# Designing a nanobody against a thioredoxin-like protein

The target is the thioredoxin-like negative regulator of GroEL from Pseudoteredinibacter isoporae.

Target sequence: MSNRLIELSKSGHTSNPPLLLLWFSAQWCGPCRTMIPVFNQAQDSYAEVMNIIKVDVDQEQQLVSEFGIRAVPSFVLVGPNGVVDSRSGLAGYEELSQWFDHHLATFQN

Starting nanobody, numbered sequentially along the chain: QVQLVESGGGLVQPGGSLRLSCAASGFTLSDYDMGWFRQDPGKEREFVAALFAIDGDTAYADSVKGRFTISRDNAKNTLYLQMNNPKPEDTAVYYCARIGDGPFIDLRKGPGYWGQGTQVTVSS

Co-folded model of the target and the binder:
């Protein structure tokens, strides 16, 4: 785990949530911009169980390389043991919340 | 045929101003997200400013916020970059670009169409 990822994992809204979501975005990315309300809703709804961190690909090139990010928007879920899953492209809140809930269920113990 | 032609580059002193133009042909500029990018020799192209088609909103790299302004003239089908208070680190080739649409944008391809670029040199 890179030093930069360690810093991001500590900067979230809650201490010790089971998941970290890296939300790769760019300021010039139209589909990324349309997802801002979805991002805000996810932060509000998942505050107790996920750190959701927006990553600007123009400023975080090391993370882009580390996770092999080839497109924006892209989403990488990171759990206690590393990457849990990833996906790319525009998505609505319901689609993302189902994806989050699927992976959060693996931590019911 | 989609073409983007940049002009207006040149030598400018720090604290001065310069306006870059990008004449678009083969498409209606106001229908697409548009941007300005820049590149130093031997380095990757970097984002400067974007203008979004749907609502006319703008975005700027932190390094140029408050100094550069992107705009368009729909009647002339032309995009502009107003560069106020330029600094030596703004020296680069500046490119006009039509940004791709769809559910995602490929980072390796970047914007779908580029102009030839125009050199801006900021001297002391």

All structures and binding outcomes here are computed predictions, and none is a laboratory measurement.

## The CDR3 loop

Step 1. True or false: does the nanobody mutation I105V leave binding much as it is in the starting design?

Prediction: True. Both residues rest against the target's W28 and C29 and share a backbone hydrogen bond with its V72. Valine, one carbon smaller, loses the contact with target P31, which appears dispensable. The starting design remains the current lead.

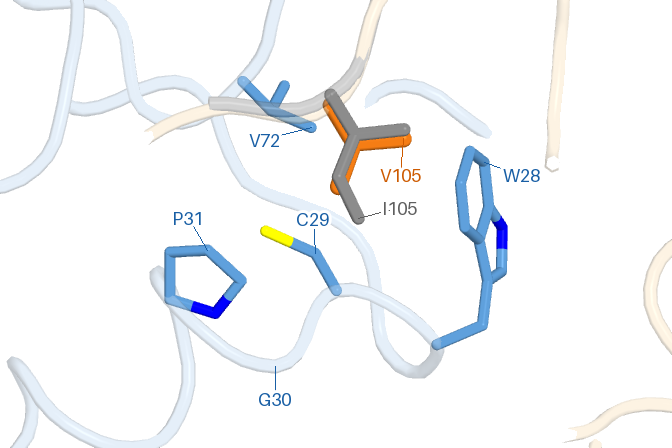
I105V beside target W28, C29, P31 and V72, with the old side chain gray, the new one orange and target residues blue. These views use one predicted model apiece and draw its polar contacts as dashes; the description keeps to bonds found in a majority of the models.

Step 2. Where does a variant with F104S and D106E land relative to the current lead?

Prediction: Above it. The binder's F104 lies against target A71 and G89, whereas the smaller serine only grazes these and their neighbors. Position 106 stays acidic and peripheral. Binder R108 also loses a close approach to target R70, possibly easing repulsion between positive charges. Neither mutation can take sole credit, and both carry forward.

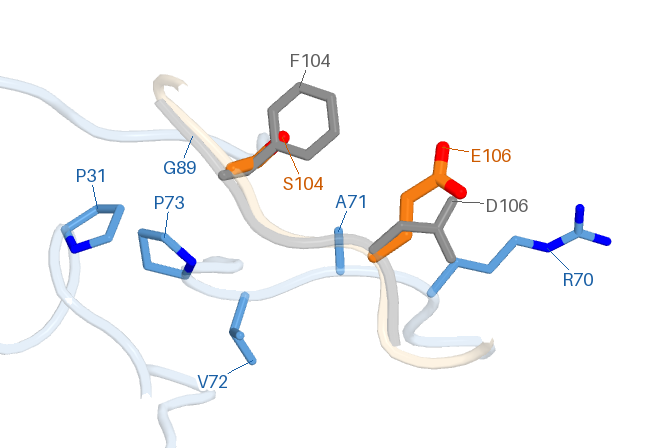
F104S and D106E near target R70, A71, V72, P73 and G89.

## Around the target's W28

Step 3. What do F52T and P103W together do to the interaction?

Prediction: They loosen it greatly. In the current lead, F52 in CDR2 covers target W28, G30 and R33, while P103 forms a backbone hydrogen bond with target L90. The variant cannot be placed reliably on the target, so lost aromatic packing and crowding by tryptophan are only possible explanations. Both mutations are dropped.

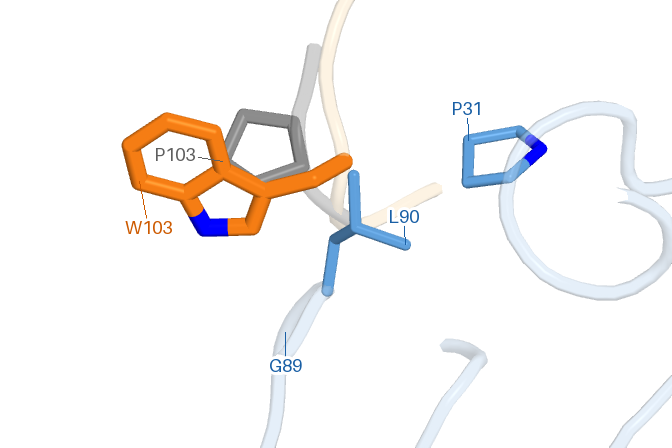
P103W near target P31, G89 and L90.

Step 4. Is the I99F variant worse at binding than the current lead?

Prediction: No, it is better. This CDR3 position meets target W28 before and after the mutation. With the partner unchanged, the gain plausibly comes from fit: a phenyl ring offers tryptophan a broader, flatter surface than branched isoleucine does. I99F is kept.

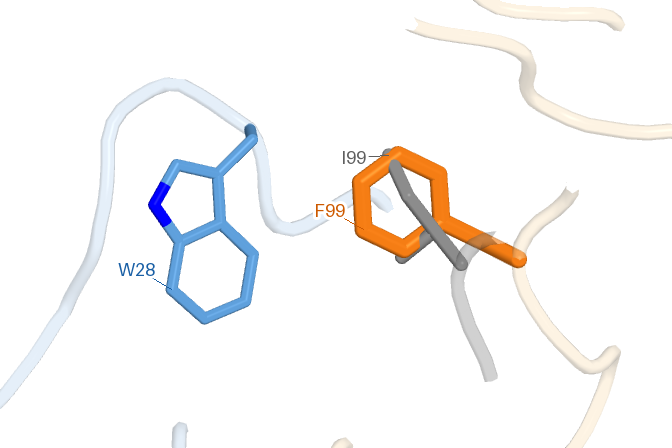
I99F next to target W28.

Step 5. Does combining F99I with D101P improve, impair or maintain binding?

Prediction: It likely impairs binding. Isoleucine still reaches target W28, and position 101 has no lasting target contact in either form. Elsewhere, binder D57 and I105 lose packing against target R33 and C29, respectively. Undoing the previous gain could explain the decline, though proline may also constrain the loop. The current lead stands.

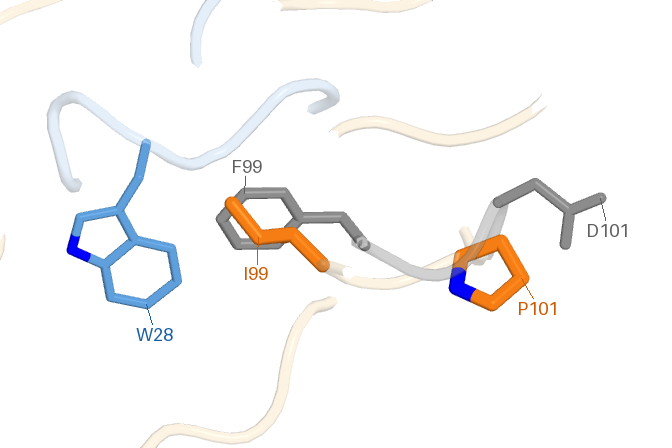
F99I and D101P with target W28.

## CDR3 and CDR2 side chains

Step 6. Which direction does affinity move with S104G?

Prediction: Downward. The binder's serine brushes target P31, A71, V72, P73 and G89, and glycine no longer reaches A71 or G89 in that patch. Because these contacts are faint, glycine's extra backbone flexibility may also contribute. Serine stays.

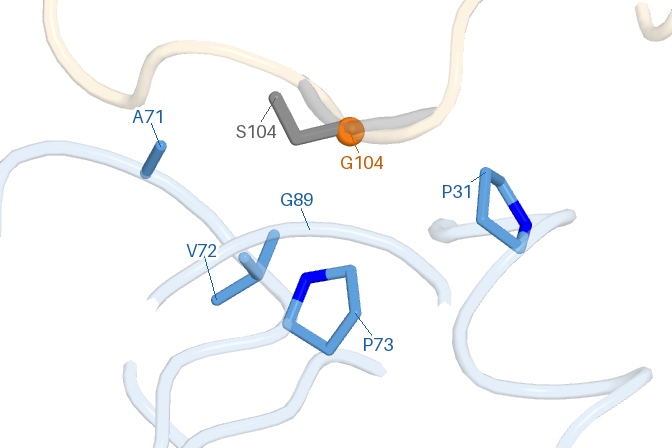
S104G beside target P31, A71, V72, P73 and G89.

Step 7. Is it true that A50R with S104T changes binding very little?

Prediction: False; binding deteriorates sharply. Beforehand, the binder's small A50 sits against target W28 and its S104 makes only light contacts. Afterward, no trustworthy bound arrangement emerges. A long, charged arginine may not fit beside the tryptophan, but threonine's share cannot be separated out. Neither is kept.

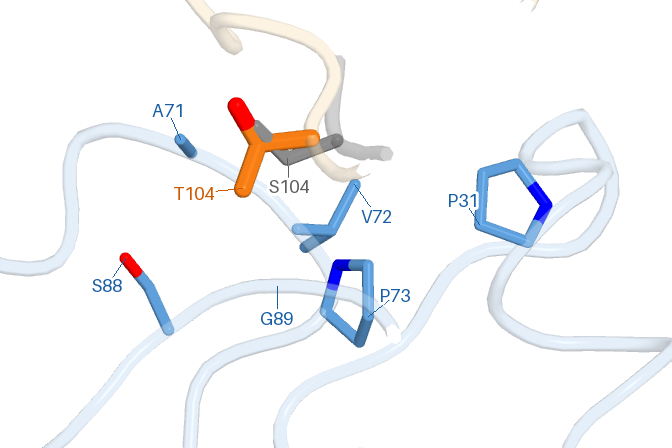
S104T near target P31, A71, V72, P73 and G89.

Step 8. Where does the R108S variant stand against the current lead?

Prediction: On par. By now the binder's R108 only skims target R70, and serine makes no persistent contact. Removing this CDR3 charge seems to offer little relief, so arginine remains.

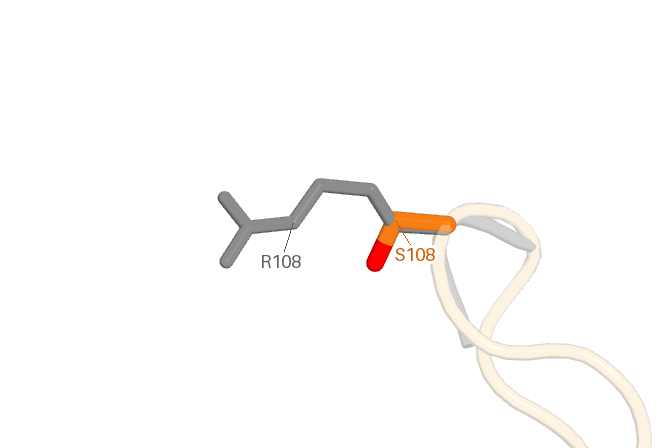
R108S, with no target residue close enough to be drawn.

Step 9. What does F52I do to the interaction?

Prediction: It loosens it greatly. Isoleucine retains packing with target R33 but loses the ring's contacts with target W28 and G30. The effects spread: binder D55 loses its salt bridge to target R33, binder D57 its packing on that arginine, and binder Y60 its backbone hydrogen bond to target Q27. Hydrophobicity alone appears insufficient without the ring's size and shape. F52 stays.

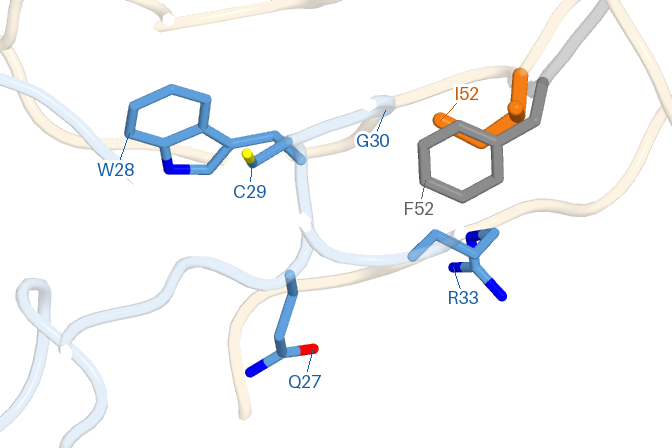
F52I among target Q27, W28, C29, G30 and R33.

Step 10. Does a variant with E106D and G112D bind worse than the current lead?

Prediction: No, it binds better. In CDR3, either acid at 106 just grazes target R70 and A71, and neither residue at 112 holds a target contact. The binder's framework residue F37 even loses its packing on target W28. The contacts do not explain this gain, and both mutations carry forward.

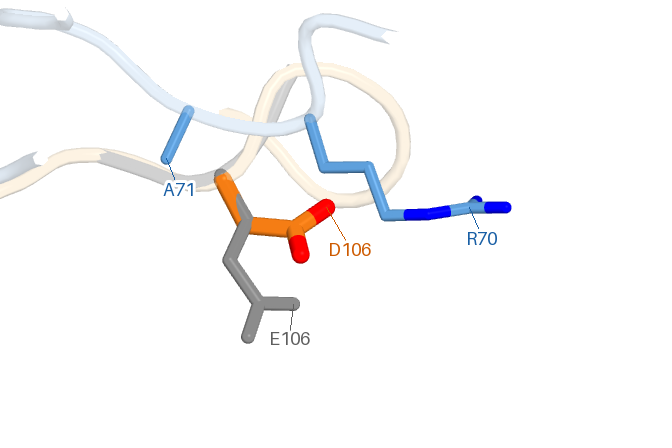
E106D beside target R70 and A71.

Step 11. Would you expect S104W to improve, impair or maintain binding?

Prediction: It likely maintains binding. Tryptophan settles against target A71 and G89, much as the original phenylalanine does, replacing serine's glancing contacts. This patch seems to accommodate bulk without rewarding it, and the current lead keeps serine.

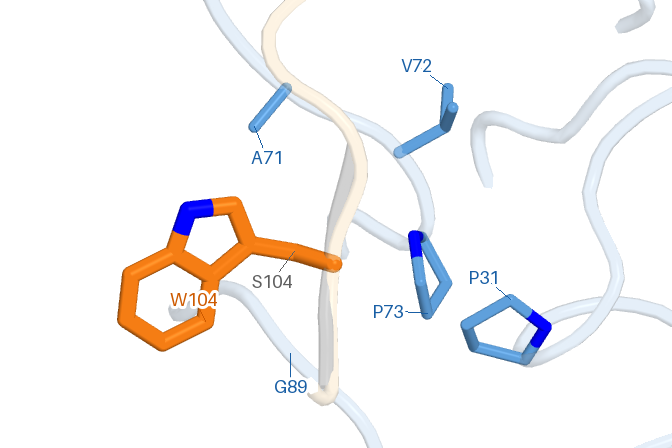
S104W near target P31, A71, V72, P73 and G89.

Step 12. Which way does affinity move with F52S and F99M?

Prediction: Steeply downward. Both binder phenylalanines press against target W28, with F52 also covering target G30 and R33. Serine manages only a faint contact with that arginine, and methionine hardly reaches the tryptophan. The loss fits a need for aromatic surface here, although the individual costs are unknown. Both mutations are discarded.

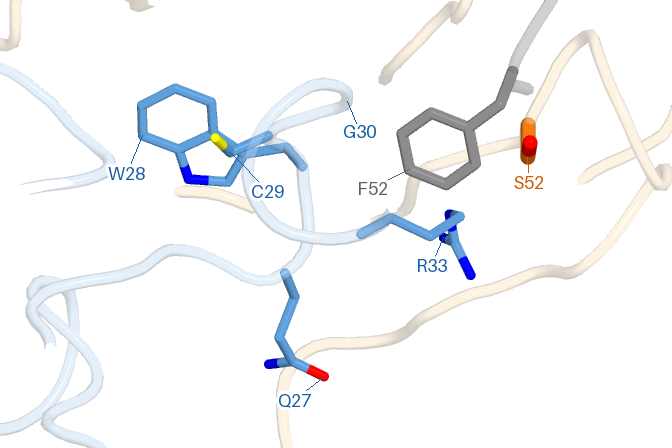
F52S with target Q27, W28, C29, G30 and R33.

## Along the target's R70 and L90 loops

Step 13. True or false: does P103S leave binding nearly unchanged?

Prediction: True. Serine preserves both proline's packing against target L90 and the backbone hydrogen bond to it. That bond uses main-chain atoms, which may be why the proline ring is dispensable. The current lead is unchanged.

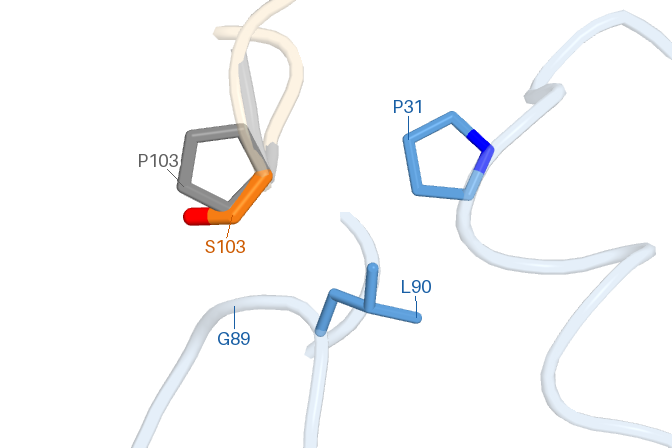
P103S beside target P31, G89 and L90.

Step 14. Where does a variant with D33N and D106Q land relative to the current lead?

Prediction: Level with it. Before and after, position 33 in CDR1 brushes target G30, and position 106 brushes target R70 and A71. Trading both acids for neutral amides suggests that these charges contribute little. Neither mutation is adopted.

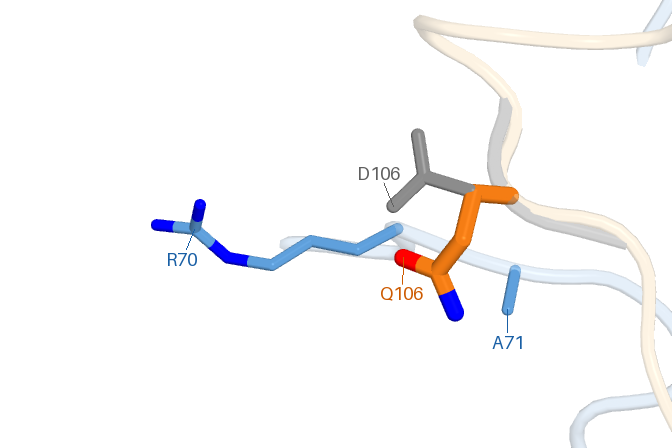
D106Q near target R70 and A71.

Step 15. What do T58P and D106S do to the interaction?

Prediction: Nothing notable; it holds. Proline in CDR2 skims target R33 just as threonine does, while serine keeps aspartate's slight contact with target R70 and A71. Both positions look tolerant, probably because they sit at the edge of the interface. The current lead stands.

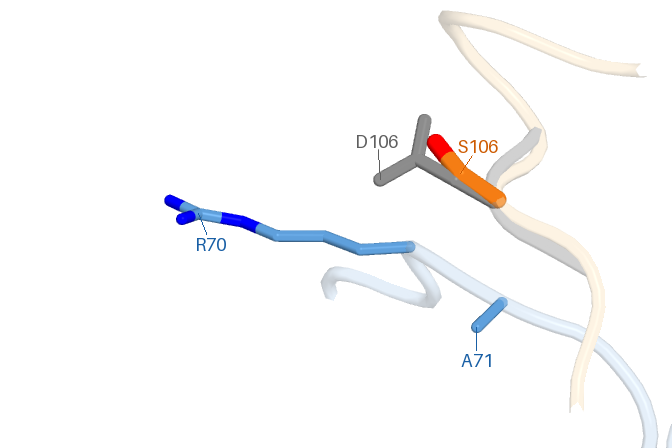
D106S alongside target R70 and A71.

Step 16. Is a variant with I105L and L107E worse at binding than the current lead?

Prediction: Yes, far worse. The binder's L107 normally nestles among target W28, V57, I69, R70, A71 and V72, and its I105 lies against target W28 and C29. Their backbones hydrogen-bond to target R70 and V72, respectively.

In the variant, the binder shifts and both bonds disappear. Its L105 only grazes target P31, while its E107 lies against target A71 and G89 and hydrogen-bonds to target S88. Binder D106 takes over P103's backbone bond to target L90, and binder R108 moves onto target W28. The cost of burying glutamate in a largely nonpolar pocket is a plausible cause, though the altered branching at 105 may contribute. Both mutations are dropped.

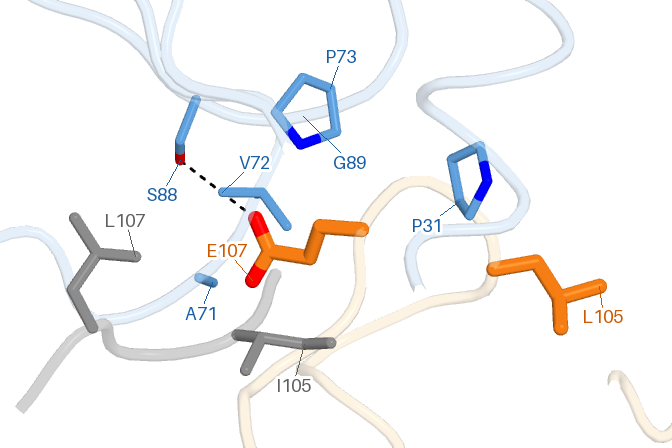
I105L and L107E near target P31, A71, V72, S88 and G89, with the old binder overlaid on the new pose.

## The whole interface

The best design comes from step 10 and is predicted to bind far better than the start. It carries I99F, F104S and G112D, with position 106 back to its original aspartate.

Final sequence: QVQLVESGGGLVQPGGSLRLSCAASGFTLSDYDMGWFRQDPGKEREFVAALFAIDGDTAYADSVKGRFTISRDNAKNTLYLQMNNPKPEDTAVYYCARFGDGPSIDLRKGPDYWGQGTQVTVSS

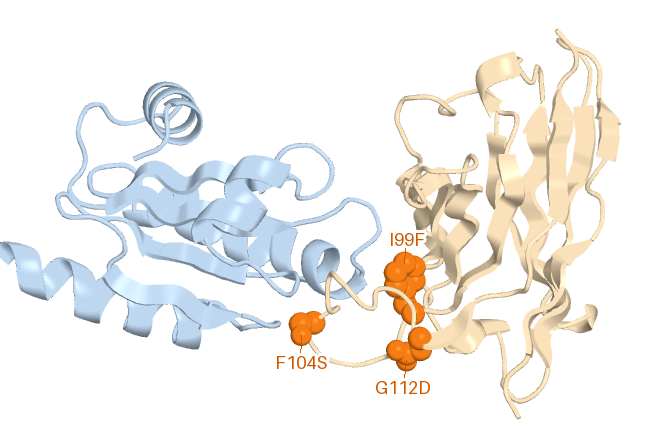
The final complex, with the target pale blue, the binder pale orange and the side chains that differ from the start as orange spheres.

The predictions favor a binder that surrounds target W28 with nonpolar surface: phenylalanines at 52 and 99, supported by F47 and a small A50. They also favor hydrophobic I105 and L107 in CDR3, with backbone hydrogen bonds to target V72 and R70, and valine serves about as well at 105. In the final model, binder D57 adds a salt bridge to target R33, while binder Y60 and P103 hydrogen-bond to target Q27 and L90.

There is more predicted freedom at binder positions 103, 106 and 108, each of which accepts serine. At 104, serine and tryptophan fare alike, but glycine falls short. The clearest thing to avoid is removing the ring at 52. The predictions also disfavor a large charged residue at 50 or an acid at 107, though those warnings rest on paired mutations.